# Recognition of a Sugar ABC Transporter by a Helical Minibinder

The target is a protein from Pseudomonadota described as a sugar ABC transporter, and the sequence used here may represent one domain of it.

Target sequence: MIYTVECTFADLASEAEWNDFYSREKLPALISVTGFQSSQRFKALTGGCPVYLAIHTVDGPDVLTSDEYRQKGGGNFARWQQHITDWHRNLYSDIGLAPAVQPRERLALCERGPEPLIDMGLKPLAMQAVALEKVPAHRWLAVVPADEAVRLAEPPQGVHLYAPMGERLTRSEISEMPR

Its binding site draws on helices, strands and loops, and the starting partner is a minibinder of 63 residues.

Starting binder: GLTVLEKVREMANRQGLDLDDKEVKEFKEEAKELARDTYGPKDVDNEAVILQFTRYKLINEFS

Backbone model:
């Protein structure tokens, strides 16, 4: 299942510190939680959406209400709570593992249907909201290959483009083995 | 329209919390306490302030 966390950050003075914490401390802590399989962060290149997007692969909704999630990584934004805006959480079905987006690739999302992404020459994956806010109720996700990403000045209306902020983190099989 | 308690319950439910009536009241009072600690006691009963700090509480606990 795909777990999305979106927000915008409204304080220029602390934004770099918050992003550093999120990418270097929070994201690795989240991937250590039982039931988190992958995580990757993104920054929007287009307006009309929250600036920051985290995409996680999780086993199911029970992961997000677990004590482990709350203790290891969920909710570690208290220092910046007043600066976090457009905060939205959704859980989507249909995609078993979030695709990795390479540094020169882009992520494309659309909530209007698959057609704008198909018209860009992409292969959208559909996903339906099953828990949390459920808004948008449906999304289509596609990876834009690096050679196509170079030519994208402005996507079709309703398509949001994102640049990866780091590589996709995954659980290591070695890190899951008992000692 | 919805009462403040119904709005607090709805916000929590959107984040996957299935709160009973006692828990919703406690959640609202905790949000008011956070508001009191941040801005003092003057506006803690204002609906917009309660909902703002309900959101902060959810961000602090579940983001």
């Amino acid at each position: 299942m795909i777990y999305t966390v979106e927000c915008t950050f409204a304080d220029l003075a602390s934004e770099a510190e918050w992003n550093d914490f999120y990418s270097r401390e929070k994201l690795p802590a989240l991937i250590s939680v039982t039931g988190f399989q992958s995580s990757q962060r993104f920054k929007a290149l287009t307006g009309g959406c929250p600036v920051y997007l985290a995409i996680h692969t999780v086993d199911g909704p029970d992961v997000l209400t677990s004590d482990e999630y709350r203790q290891k990584g969920g909710g570690n934004f208290a220092r910046w709570q007043q600066h976090i805006t457009d905060w939205h959480r959704n859980l989507y079905s249909d995609i078993g593992l979030a695709p990795a987006v390479q540094p020169r690739e882009r992520l494309a999302l659309c909530e209007r249907g698959p057609e704008p992404l198909i018209d860009m020459g992409l292969k959208p994956l559909a996903m339906q909201a099953v828990a949390l806010e459920k808004v948008p109720a449906h999304r289509w996700l596609a990876v834009v290959p690096a050679d196509e990403a170079v030519r994208l000045a402005e996507p079709p209306q309703g398509v949001h483009l994102y640049a990866p902020m780091g590589e996709r983190l995954t659980r290591s099989e070695i890190s899951e083995m008992p000692r | 329209g919805l009462t403040v308690l119904e709005k607090v319950r709805e916000m929590a439910n959107r984040q996957g919390l299935d709160l009973d009536d006692k828990e919703v009241k406690e959640f609202k009072e905790e949000a008011k306490e956070l508001a009191r600690d941040t801005y003092g006691p003057k506006d803690v009963d204002n609906e917009a302030v309660i909902l703002q700090f309900t959101r902060y509480k959810l961000i602090n606990e579940f983001s």

At the site, the target offers hydrophobic side chains (F77, I84, W87), a glycine-rich stretch (G73 to G75), glutamines (Q81, Q82) and charged groups (K26, R70, R89, E133). The binder meets it with R14 and Q15 of helix 1 and with the end of helix 3.

All effects on binding described here, like the structures, come from computation rather than measurement. Each candidate carries one replacement in the binder and is compared with the template, the best design up to that point.

## E33->K

Predicted binding strength for the E33->K candidate is higher than for the starting design. Neither glutamate nor lysine at this helix 2 position keeps a lasting contact with the target, so the contacts do not explain why reversing the charge helps. The candidate becomes the template.

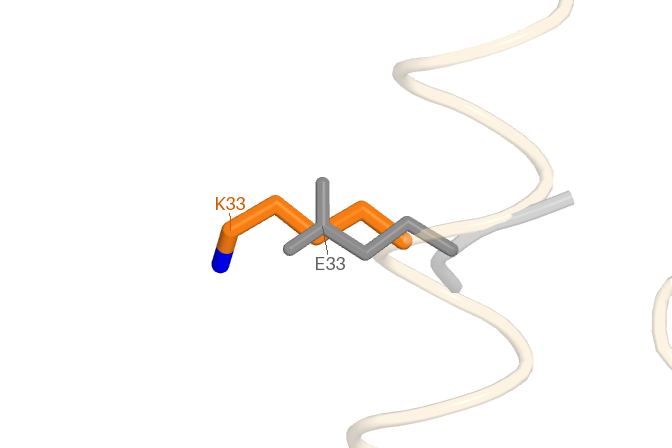
E33->K, with the old side chain in gray and the new in orange; target residues, blue in close-ups, are too distant to appear here. Only one of the repeated predictions is pictured each time, with dashes for its possible hydrogen bonds; the text follows the consensus of the predictions, so the two can differ.

## N60->D

Once N60->D is in the sequence, affinity is expected to be lower. In helix 3, asparagine rests against target A78 and hydrogen-bonds to Q81. Aspartate stays against A78 and bonds to the backbone of G75 and A78, but gives up Q81. A negative charge may suit this spot less well than a neutral amide, although contacts also shift elsewhere. The template keeps N60.

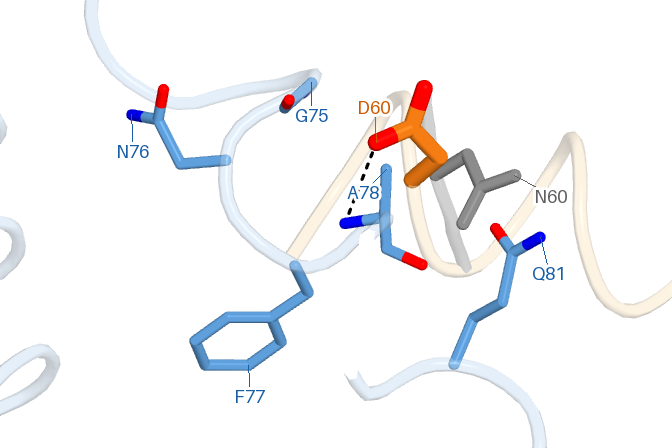
N60->D beside target G75, N76, F77, A78 and Q81.

## K57->M

With K57->M, the binder is predicted to underperform the template. This helix 3 position has no persistent target partner before or after, and nearby binder residues E61 and F62 actually gain packing. The contacts leave the loss unexplained, and K57 stays.

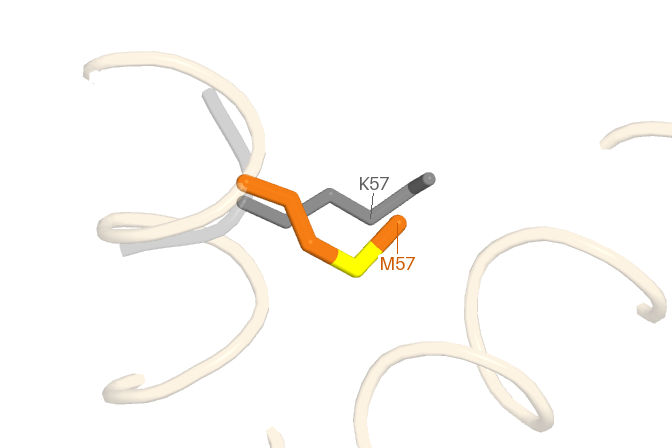
K57->M, with no target residue near enough to be shown.

## F62->K

The F62->K candidate's modelled engagement with the target fades sharply. At the end of helix 3, phenylalanine lies against target R70 while its backbone hydrogen-bonds to Y69 and R89. With lysine, no reliable bound arrangement emerges. An aromatic ring can sit comfortably against arginine, whereas a positive charge is probably repelled by R70 and R89. F62 is retained.

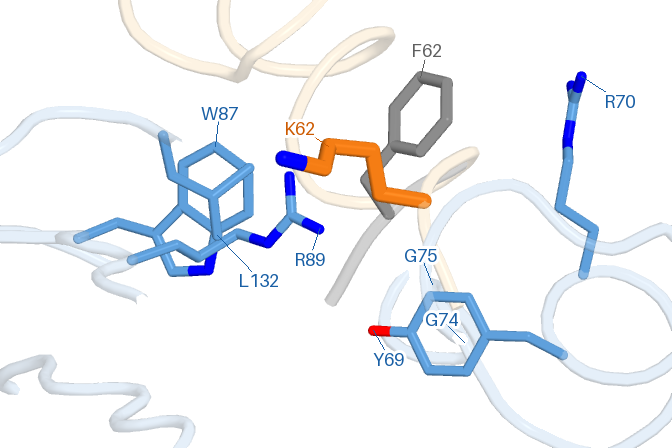
F62->K, laid onto the template's pose, among target residues including Y69, R70, W87 and R89.

## S63->R

The thing to know about S63->R is that it greatly weakens the predicted interaction. The binder's terminal serine, just beyond helix 3, touches target F77 and W87 and hydrogen-bonds to the latter. The arginine candidate cannot be placed with confidence. Its long, positive side chain may be hard to accommodate near target K26, and the replacement is dropped.

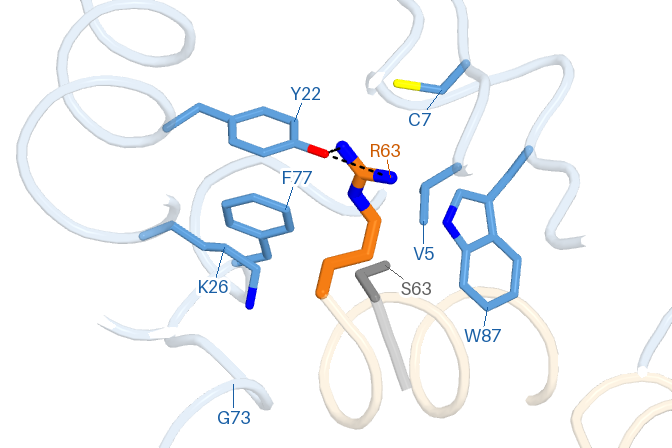
S63->R with target residues including Y22, K26, F77 and W87.

## Y56->Q

For Y56->Q, computed binding shows a large loss relative to the template. The helix 3 tyrosine lies against target Q81 and Q82, while the glutamine candidate finds no convincing position on the target. A flexible amide plausibly makes a poor substitute for the ring's broad, rigid surface. Y56 remains.

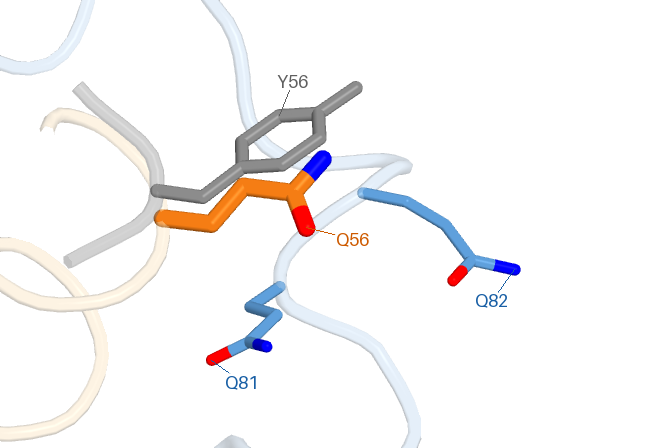
Y56->Q opposite target Q81 and Q82.

## R14->L

Predicted binding strength for R14->L is lower than for the template. In helix 1, arginine meets target E133 through packing, a backbone hydrogen bond and a salt bridge. Leucine preserves the packing and the backbone bond but cannot pair with the carboxylate. The missing charge is a likely cause, though binder S63 also loses its packing against target W87. The template keeps R14.

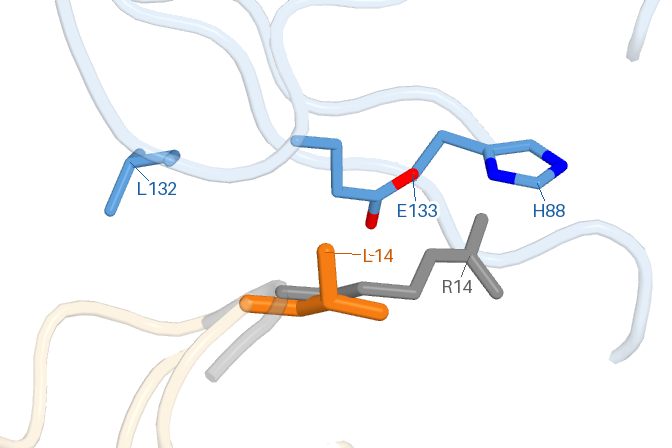
R14->L near target H88, L132 and E133.

## Q15->W

Once Q15->W is in the sequence, expected affinity is far lower. This helix 1 glutamine leans on target W87 and hydrogen-bonds to R89 and E133, a role suited to an amide that both donates and accepts. Tryptophan yields no dependable model of the complex, perhaps because it is much bulkier and lacks the accepting oxygen. Q15 stays.

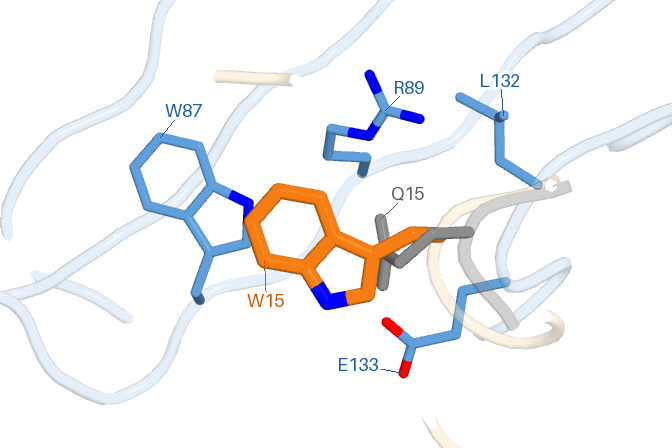
Q15->W with target W87, R89, L132 and E133.

## S63->G

With S63->G, the binder is predicted to perform about like the template. Glycine gives up serine's contacts with target F77 and W87 and makes a backbone hydrogen bond to K26. Binder F62 meanwhile gains packing against target W87 and loses its bond to R89. These exchanges may roughly cancel, suggesting that the serine side chain is dispensable. The template is unchanged.

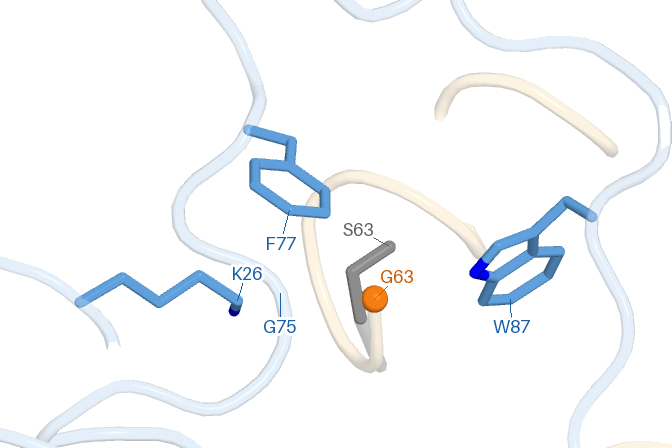
S63->G beside target K26, G75, F77 and W87.

## L58->W

The L58->W candidate's engagement is predicted to fall steeply. Leucine in helix 3 sits against target W87, and the larger residue leaves the binder without a well-defined placement. Tryptophan is also hydrophobic, so the difficulty is probably one of size and shape. L58 is kept.

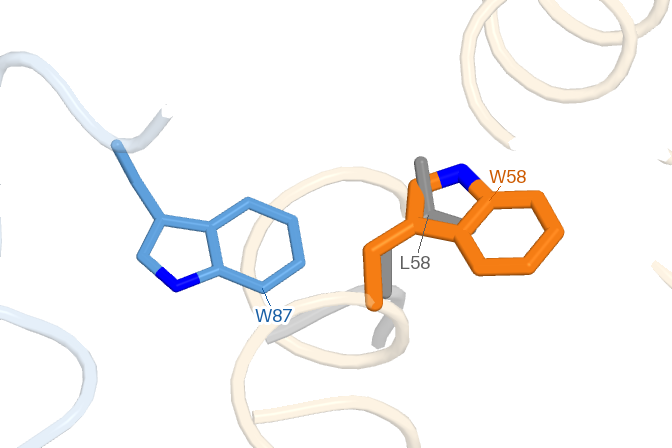
L58->W next to target W87.

## E61->M

The point about E61->M is that it strengthens the modelled interaction. Glutamate in helix 3 forms a salt bridge with target R70, whereas methionine only grazes R70, G74 and G75.

Its neighbours change too. Binder N60 and S63 gain backbone hydrogen bonds with target G75, and binder F62 trades its bond to target R89 for packing against W87. One reading is that releasing the salt bridge lets the binder's end settle against the glycine-rich stretch. This candidate, carrying K33 and M61, becomes the template.

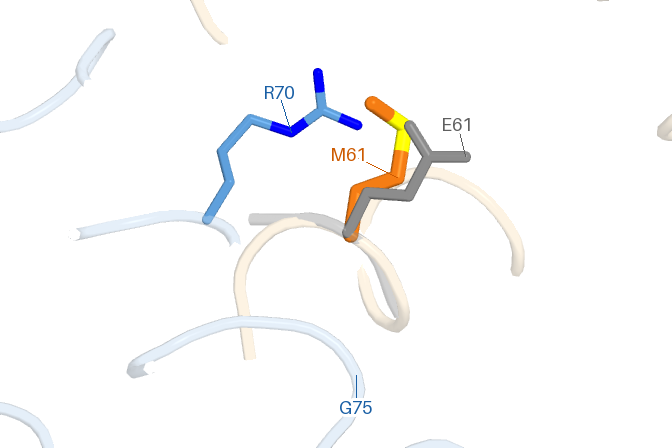
E61->M with target R70 and G75.

## S63->Y

For S63->Y, the predicted result is a loss of binding relative to the template. Serine now bonds backbone to backbone with target G75, N76 and F77, besides touching F77 and hydrogen-bonding to W87. Tyrosine instead reaches target V5, C7, W18, Y22, F77, I84 and W87, with a backbone bond to K26. The wider hydrophobic contact apparently fails to repay the lost hydrogen bonds, and the replacement is not carried forward.

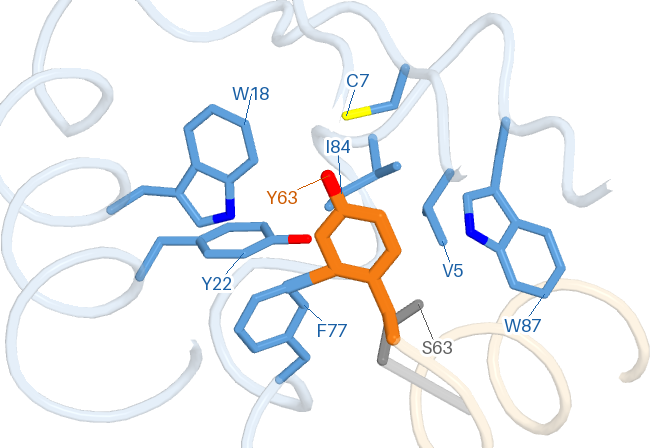
S63->Y among target V5, C7, W18, Y22, F77, I84 and W87.

## L58->A

Computed binding strength for L58->A is far lower than for the template. Alanine removes most of the side chain that meets target W87, and no trustworthy bound structure results. Since tryptophan also fares badly, the position seems to need a hydrophobic group of about leucine's size. L58 stays.

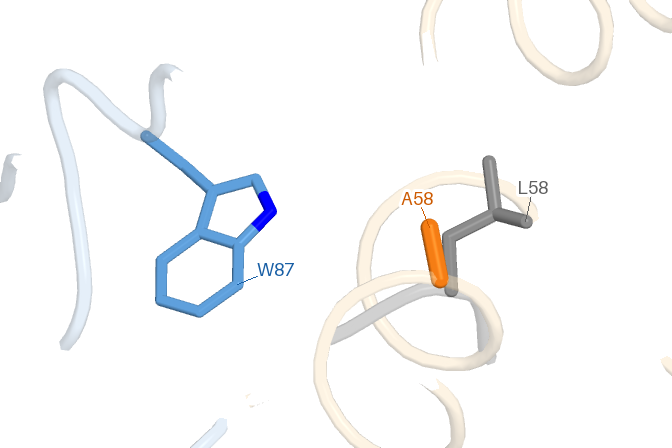
L58->A facing target W87.

## Y56->G

Once Y56->G is in the sequence, affinity is predicted to be lower. Tyrosine's packing against target Q81 and Q82 dwindles to a faint touch on Q81, and binder S63 loses its backbone bonds to target G75, N76 and F77. The ring may help position the binder's end, and glycine may also loosen the helix. The contacts do not explain why glutamine, on an earlier template, costs more. Y56 is retained.

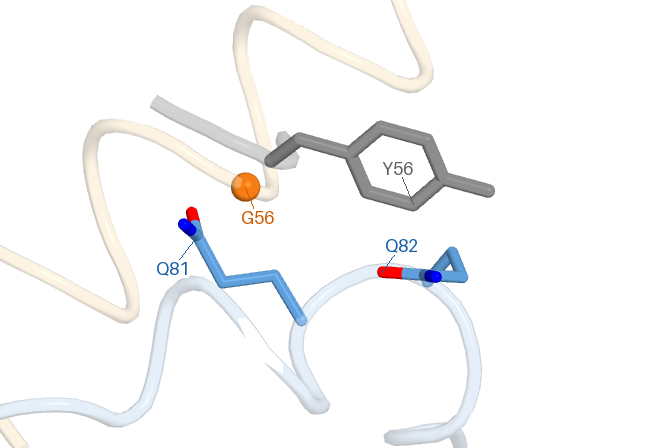
Y56->G beside target Q81 and Q82.

## S63->E

With S63->E, the binder is predicted to outperform the template. Like serine, glutamate bonds to the backbone of target N76 and F77, touches F77 and hydrogen-bonds to W87. It exchanges the backbone bond to G75 for one to G73, adds packing against W87, and engages K26 through both a salt bridge and a backbone hydrogen bond.

Elsewhere, binder M61 gains packing and a backbone bond with target R70, while binder Q15, N60 and F62 lose contacts with target E133, A78 and W87, respectively. Pairing with K26 while holding the loop plausibly explains the gain, and fits arginine's poor showing here. E63 joins the template.

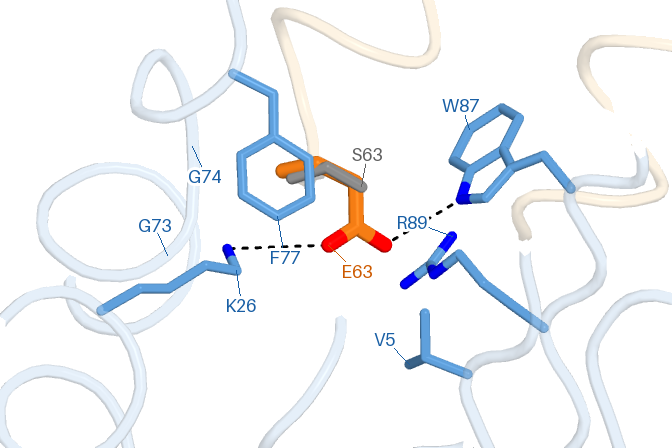
S63->E with target residues including K26, G73, F77 and W87.

## N60->H

The N60->H candidate's predicted engagement with the target drops greatly. Histidine keeps the backbone hydrogen bond that asparagine makes with target G75. However, binder M61 loses its hold on target R70, while binder F62 regains packing against target W87. The bulkier ring may disturb the end of the helix, but these shifts only partly account for so large a loss. N60 stays.

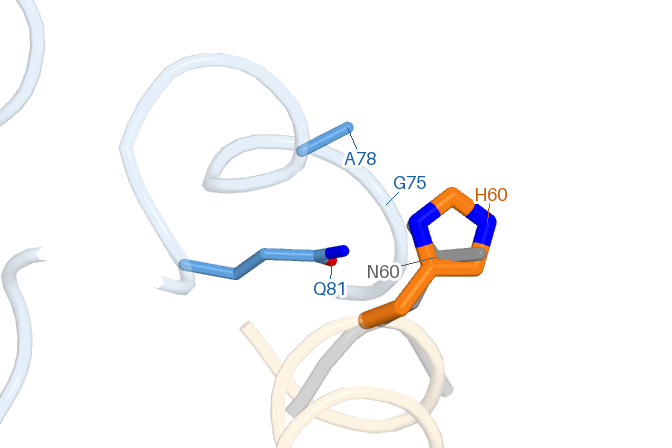
N60->H near target G75, A78 and Q81.

## The final design: E33->K + E61->M + S63->E

The best design overall combines E33->K + E61->M + S63->E and is predicted to bind far better than the starting design, with a confidently modelled interface.

Final binder: GLTVLEKVREMANRQGLDLDDKEVKEFKEEAKKLARDTYGPKDVDNEAVILQFTRYKLINMFE

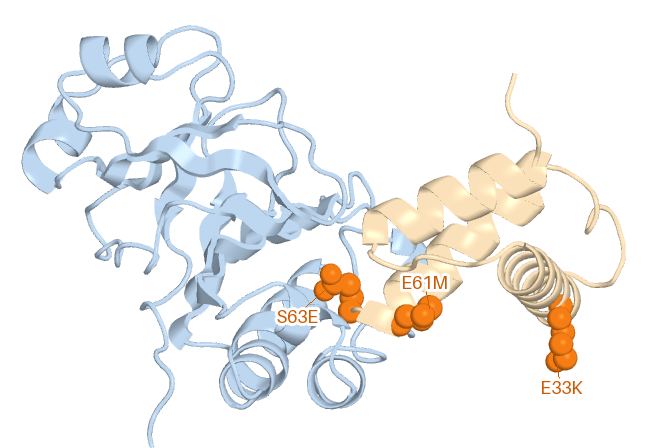
The final complex, with the target in pale blue, the binder in pale orange and the side chains from E33->K + E61->M + S63->E as orange spheres.

## What this target wants from a binder

The predictions favor a closely fitted hydrophobic surface against target W87, supplied by binder L58 and I59. Position 58 tolerates neither alanine nor tryptophan. Aromatic rings are favored at binder position 56, against target Q81 and Q82, and at 62, against target R70 and R89. Binder R55 and I59 both contact target I84, though neither is tested by replacement.

Around this core, the predictions favor neutral amides at binder positions 15 and 60, and arginine over leucine at 14, although its salt bridge to target E133 is absent from the final model. At the terminus, they favor glutamate at 63, pairing with target K26 while the backbone bonds to the target's loop. Methionine is preferred to glutamate at binder position 61, so a salt bridge is not always worth keeping. Lysine is preferred at 33 and 57 for reasons the contacts do not reveal.

The changes to avoid, on these predictions, are positive charge at binder positions 62 and 63, tyrosine at 63, tryptophan at 15, aspartate or histidine at 60, a marked change of size at 58 and removal of the ring at 56.